# Fitting a nanobody to a KH domain-containing protein

How can a few loops match a surface where greasy and charged side chains sit side by side? The target, a KH domain-containing protein from the DPANN group, poses this problem across a site built from helices, strands and loops. A binder must cover hydrophobic groups without leaving their polar neighbours cut off from both water and partners.

Target sequence: MKYDINLIQQINIFEKVTRTNVKECFFFKEKLTFMVEQGMLEKSLGNNKSHLHKLEKMLQNSFKIIEFSDDLQQFIKNLIAPLRVVSIVEEDGIITIKGPDVKTKGLMIGSKAKNLRETEEIVQKYFSNLKEIKIV

Starting nanobody sequence: EVQLVESGGGLVQPGGSLRLSCAASGFPINLFSMSWVRQAPGKGLEWIGRIGLAGIPDYNPSLQSLVTISRDNSKNTLYLQMNSLRAEDTATYYCARRNFFLGGGYDYWGQGTTVTVSS

In silico complex, binder last:
């Protein structure tokens, strides 16, 4: 993703409306994704999601707000929300996510494993020891 | 060509104050998140704080009462105001540009300016 003026303007709008700083901005599952610092999600959404609703009127793209976490498992949960997980465990750099049903697992994986590969790519930028994410 | 040039370092007595500047060229500083980072002799990098696109500063909690980050968009310059300086604030001070995209980190760094706090 390249820096362009339209994307920069959307980041500026986000920060002005939410009064929080954007940690990272990227496309994830074809949505413009604003990642905020750990502890900043509720402030970014605003009371009764007032900031979220204002952003929905002002931004050009469909978008998502996620919170960074320095805990690998929690970061993955944040990234794939609102998809429910039964369990998430890590061993030797391999994360195994147990999904609740075939439909939810299919959404985690996506067509031709696109969603799973995108998820792995994003997580690996922050957690270099991650080798693989498996959905069971 | 992107460049960041820090200035304003020098020798200062304990309890003193100092304002560092970071002159940016090749890009408008208000279109990026800009950070101050320091490195004391023999130590690792310590993040001081940043200023986002909307002009909202965010600080290392341990330094929050001692520092202020600001910018002047018309001069394309980032500032670090430091107060009540102590010997442990002796360090090389860097400004850095944040890449917002996907684990980009800091894509450009200045050469640093050295602050020595000594009586």
């Amino acid at each position: 993703m390249k820096y362009d003026i339209n994307l920069i303007q959307q980041i500026n709008i986000f920060e002005k409306v939410t009064r929080t700083n954007v940690k990272e901005c990227f496309f994830f599952k074809e949505k413009l994704t604003f990642m905020v610092e750990q502890g900043m999600l509720e402030k970014s959404l605003g009371n009764n999601k007032s900031h979220l609703h204002k952003l929905e009127k002002m931004l050009q793209n469909s978008f998502k707000i996620i919170e960074f976490s320095d805990d690998l498992q929690q970061f993955i949960k944040n990234l794939i929300a609102p998809l429910r997980v039964v369990s998430i465990v890590e061993e030797d750099g391999i994360i195994t996510i147990k999904g609740p049903d075939v439909k939810t697992k299919g959404l985690m994986i996506g067509s031709k494993a696109k969603n799973l590969r995108e998820t792995e790519e994003i997580v690996q930028k922050y957690f270099s020891n991650l080798k693989e994410i498996k959905i069971v | 060509e992107v460049q960041l040039v820090e200035s304003g370092g020098g020798l200062v007595q304990p309890g003193g104050s100092l304002r560092l500047s970071c002159a940016a060229s090749g890009f408008p500083i208000n279109l990026f998140s800009m950070s101050w980072v320091r490195q004391a002799p023999g130590k690792g990098l310590e993040w001081i704080g940043r200023i986002g696109l909307a002009g909202i500063p965010d600080y290392n909690p341990s330094l929050q009462s001692l520092v202020t980050i600001s910018r002047d968009n018309s001069k394309n310059t980032l500032y670090l105001q430091m107060n009540s300086l102590r010997a442990e604030d002796t360090a090389t001070y860097y400004c850095a540009r944040r890449n917002f995209f996907l684990g980009g980190g800091y894509d450009y760094w200045g050469q640093g300016t050295t602050v020595t706090v000594s009586s």

Positions are numbered sequentially along each chain, without an antibody numbering scheme. All structures and binding effects here are computed, and none has been tested experimentally. Each mutant is made from, and compared with, the best design so far, called the current lead.

## CDR2 and the target helix

With G to R at position 52, the binder is predicted to hold the target far less firmly. The original glycine, in CDR2, only grazes target E15 and N21. The arginine mutant cannot be placed reliably on the target, so its contacts are unknown, though lack of room for a long side chain is a plausible cause.

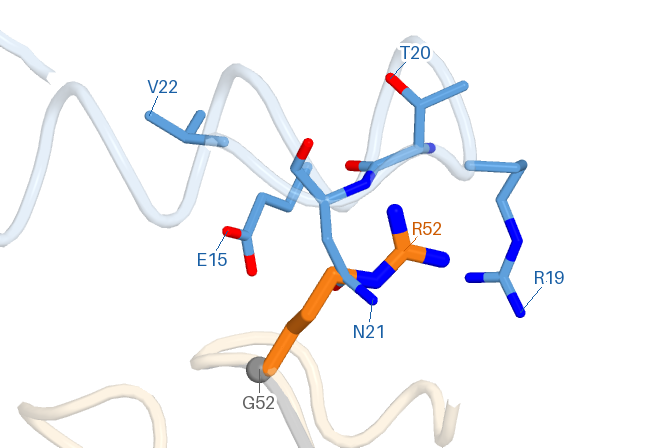
G to R at position 52, laid onto the earlier design's pose, with the old residue gray, the new one orange and target E15, R19, T20, N21 and V22 blue. Throughout, dashed lines are the polar contacts of just the one model drawn; some don't hold up in repeat predictions, and the text doesn't count them.

G to Y at position 52: predicted binding deteriorates sharply. Glycine's light contact again gives way to an uncertain binding arrangement. Tyrosine is neutral, so arginine's charge is unlikely to be the whole problem.

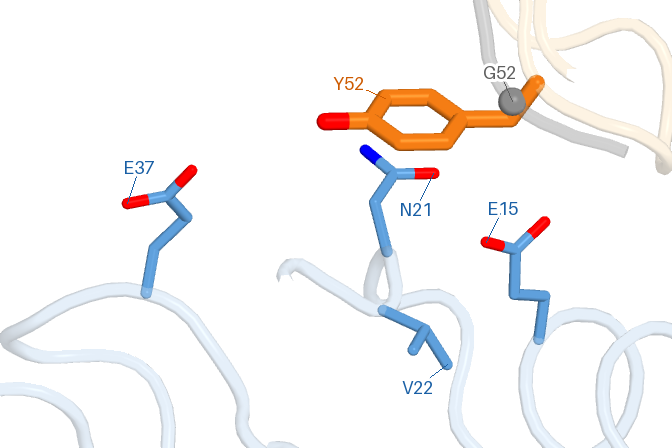
G to Y at position 52, with target E15, N21, V22 and E37.

The expected consequence of L to I at position 53 is stronger binding, and this mutant becomes the current lead. Both residues lie against target I11 and N12 and hydrogen-bond to E15 through their backbone. Isoleucine also reaches target I8, which suggests that branching closer to the backbone better suits this hydrophobic helix face.

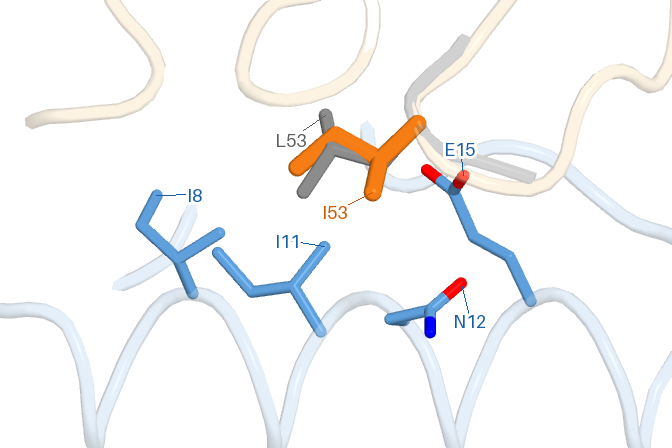
L to I at position 53, with target I8, I11, N12 and E15.

Compared with the current lead, G to L at position 52 produces much looser modelled binding. Where glycine brushes target E15 and N21, leucine yields no dependable structure of the complex. Even a purely nonpolar side chain seems hard to accommodate, and glycine stays.

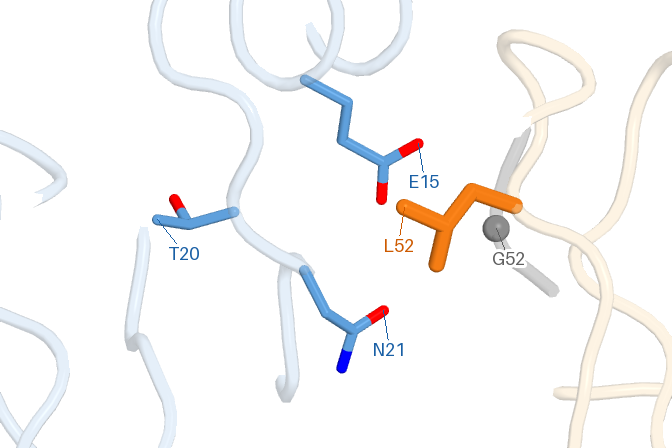
G to L at position 52, with target E15, T20 and N21.

## The polar stretch from target R19 to E24

With R to D at position 98, the binder is expected to grip the target less firmly. This CDR3 arginine forms a salt bridge with target E24 and a hydrogen bond to the backbone of K23, despite that lysine's like charge. Aspartate keeps no lasting contact, probably because it is short and shares the charge of E24.

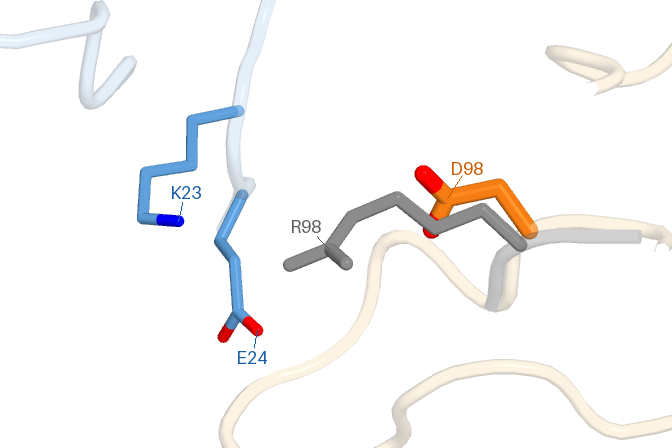
R to D at position 98, with target K23 and E24.

I to L at position 56: computed binding holds about steady. Either CDR2 residue rests on target R19 and makes a backbone hydrogen bond to N21. Leucine adds contact with target T20 to no evident benefit, so the current lead keeps isoleucine.

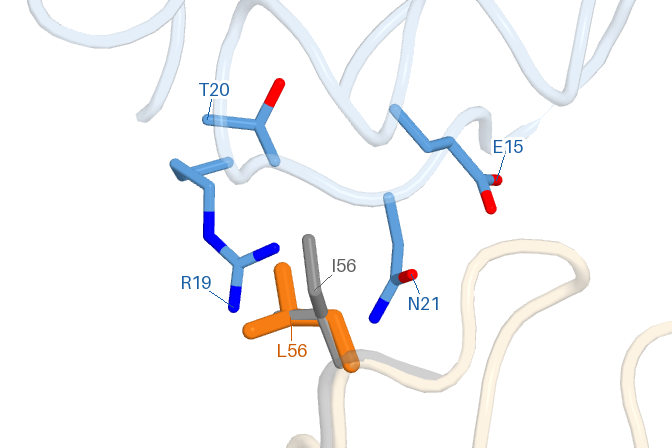
I to L at position 56, with target E15, R19, T20 and N21.

The predicted result of P to T at position 57 is stronger binding, and the edit is carried forward. Neither residue does more than skim target N21, but the neighbouring binder residue D58 gains a hydrogen bond to it. Removing proline's ring may free the backbone to bring that neighbour into place.

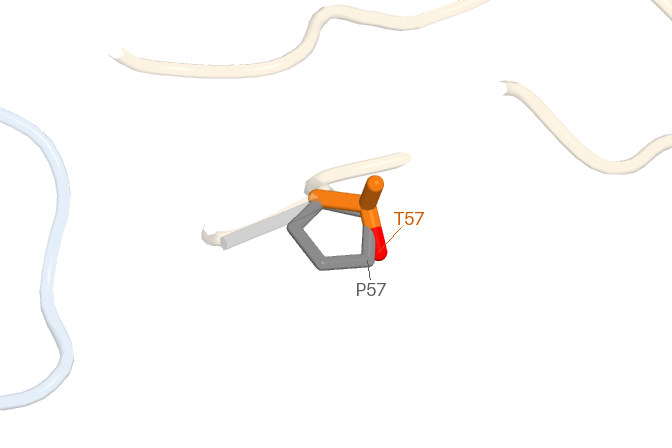
P to T at position 57, with no target residue close enough to be drawn.

Against the current lead, R to K at position 98 produces much tighter predicted binding, and this edit is also kept. Lysine retains the salt bridge to target E24, the hydrogen bond to the K23 backbone and the proximity to that residue's positive charge. Elsewhere, binder L31 gains a backbone hydrogen bond to target Y3, and binder F100 and F101 gain packing against target Y3 and K2, respectively. Binder G103 loses its backbone bond to target E24. Lysine's smaller charged tip may let the loops settle differently, since its own contacts do not explain so large a gain.

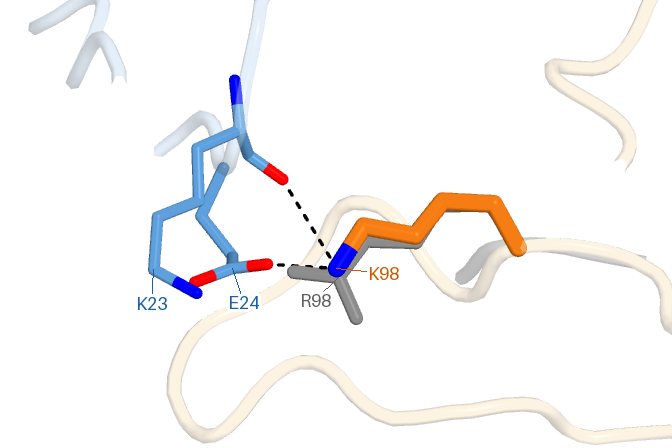
R to K at position 98, with target K23 and E24.

## Where CDR2 and CDR3 approach target E15

With F to S at position 100, the modelled hold on the target is far weaker. This CDR3 phenylalanine nestles against target Y3, I11 and V22, and its backbone pairs with that of target C25. Serine keeps only the Y3 contact. Binder L31 and F32 lose interactions with target Y3, and binder K98 loses its bond to the target backbone. New packing by binder A54, I56 and L102 does not compensate, suggesting that the ring helps seat the wider interface.

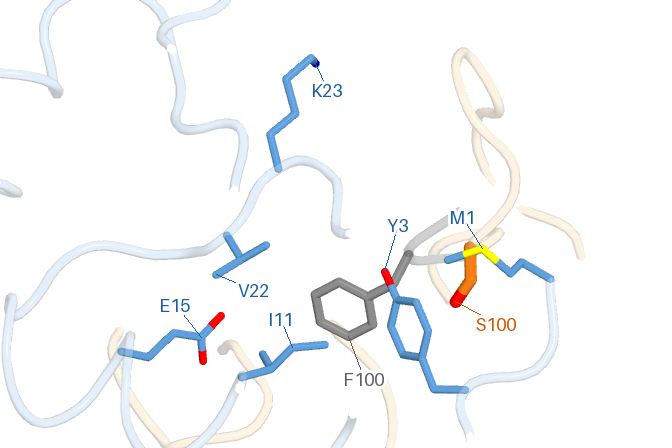
F to S at position 100, with target M1, Y3, I11, E15, V22 and K23.

G to S at position 52: computed binding falls steeply. Serine hydrogen-bonds to target E15 and N21, which glycine hardly contacts. However, binder I56 and D58 lose their hydrogen bonds to N21, and I56 shifts its packing from N21 to E15. Together with the larger replacements, this suggests that the loop needs glycine's small size or backbone freedom. A new hydrogen bond can come at the expense of existing ones.

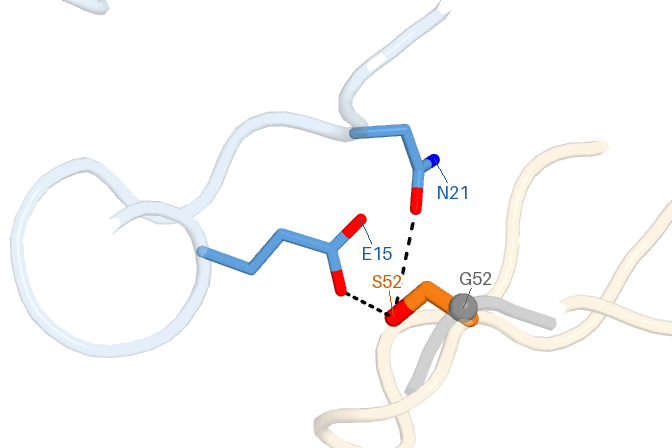
G to S at position 52, with target E15 and N21.

The expected consequence of F to Y at position 100 is greatly weakened binding. Tyrosine preserves the contacts with target Y3, I11, V22 and C25. Binder G103 even regains its bond to target E24, and binder K98 no longer sits near the charge of target K23. These contacts do not explain the loss, though burying a hydroxyl group in nonpolar surroundings could be costly.

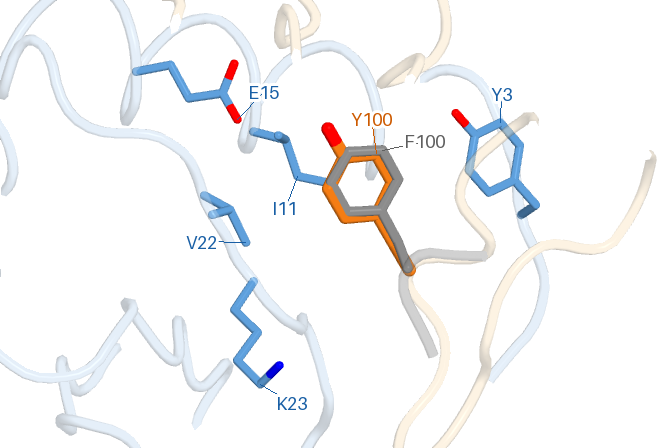
F to Y at position 100, with target Y3, I11, E15, V22 and K23.

## Along CDR3 and across to target N21

Relative to the current lead, F to N at position 101 produces roughly equivalent predicted binding. Phenylalanine covers target M1, K2, Y3 and L7, whereas asparagine only brushes M1, E24 and C25. Packing against this possibly mobile end of the target chain may be worth little. The current lead keeps phenylalanine.

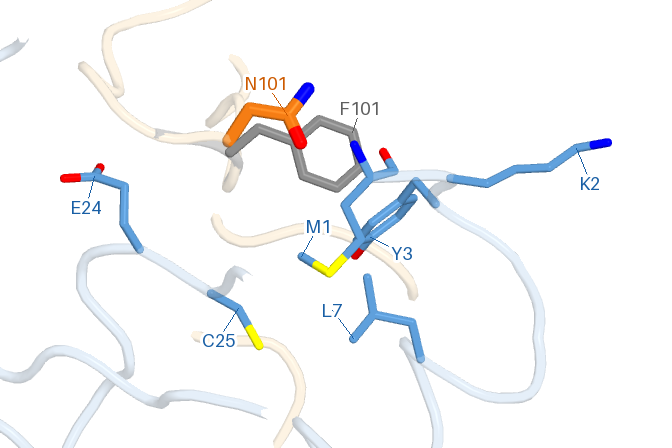
F to N at position 101, with target M1, K2, Y3, L7, E24 and C25.

With G to R at position 103, the binder is predicted to hold on much less firmly. In the current lead, this glycine's backbone hydrogen-bonds to target Y126. Arginine instead lies against target K125 and Y126 and bonds to the K125 backbone, while binder K98 loses its bond to target K23. The added bulk may push CDR3 out of position.

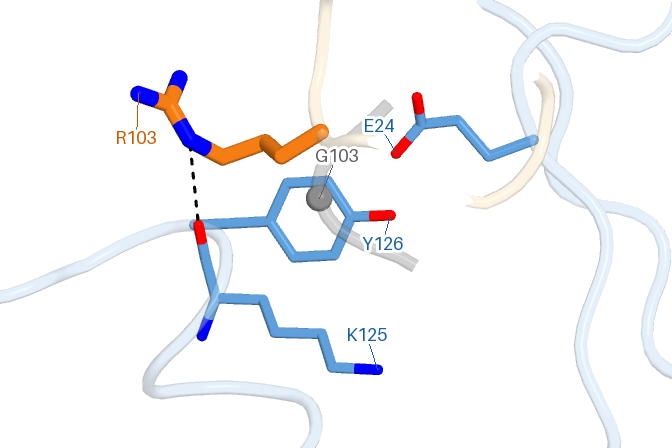
G to R at position 103, with target E24, K125 and Y126.

F to D at position 100: modelled binding deteriorates. Aspartate gives up the packing on target Y3, I11 and V22 and the backbone pairing with C25, leaving a faint contact with E24. Binder L31 and F101 also lose interactions with target Y3. This again points to a preference for a nonpolar ring, although the contacts do not show why aspartate costs less than serine or tyrosine.

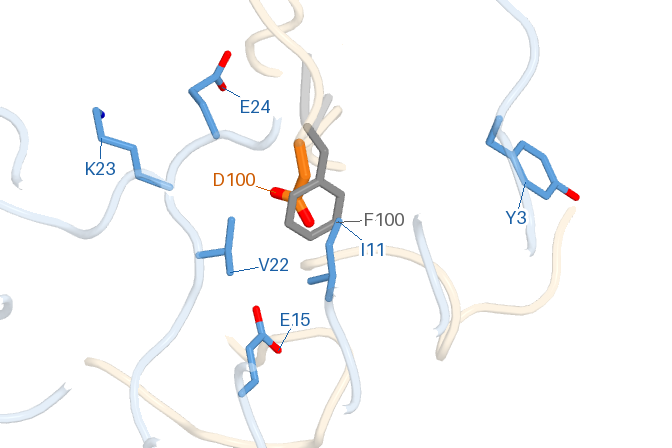
F to D at position 100, with target Y3, I11, E15, V22, K23 and E24.

The computed effect of D to G at position 58 is much weaker binding. Aspartate hydrogen-bonds to target N21, which glycine scarcely reaches, and binder I56 also stops packing there. A restored bond from binder G103 to target E24 does not make up the difference. The aspartate probably helps secure CDR2 around N21.

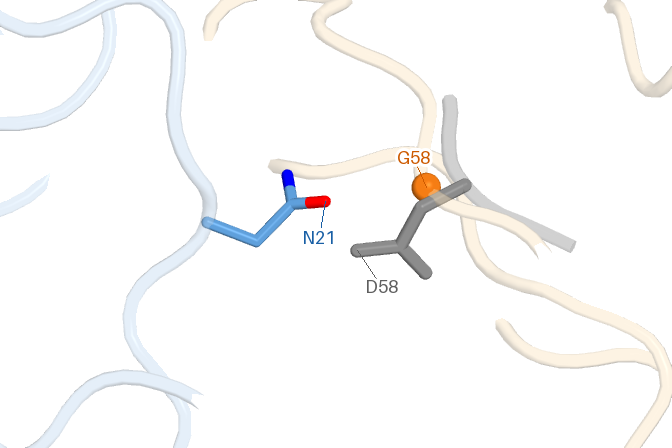
D to G at position 58, with target N21.

## The interface as a whole

The best design combines L to I at position 53, P to T at position 57 and R to K at position 98. It is predicted to bind far better than the starting nanobody, and its interface is modelled with confidence.

Final sequence: EVQLVESGGGLVQPGGSLRLSCAASGFPINLFSMSWVRQAPGKGLEWIGRIGIAGITDYNPSLQSLVTISRDNSKNTLYLQMNSLRAEDTATYYCARKNFFLGGGYDYWGQGTTVTVSS

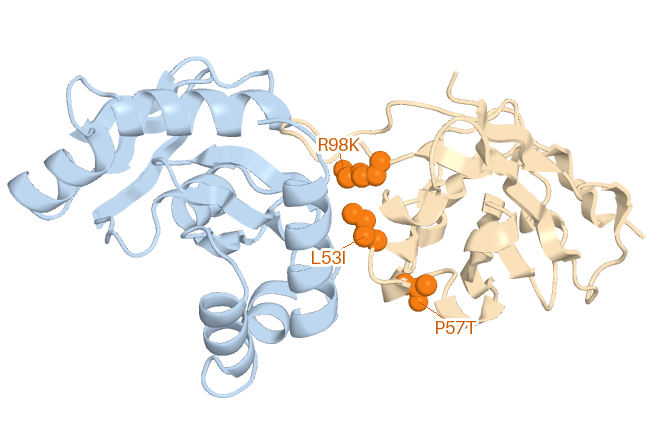
The final complex, with the target pale blue, the binder pale orange and the side chains that differ from the start as orange spheres.

In the binder's CDR3, the predictions favour phenylalanine at 100 against target Y3, I11 and V22, and a positive charge at 98, preferably lysine, beside target E24. In CDR2 they favour isoleucine at 53 on the target helix, threonine over proline at 57, and aspartate at 58 to bond with target N21. Binder positions 56 and 101 look more forgiving, accepting leucine and asparagine, respectively. The edits to avoid, on these predictions, are those that add a side chain at 52, bulk at 103, negative charge at 98 or polarity at 100, even a single hydroxyl group.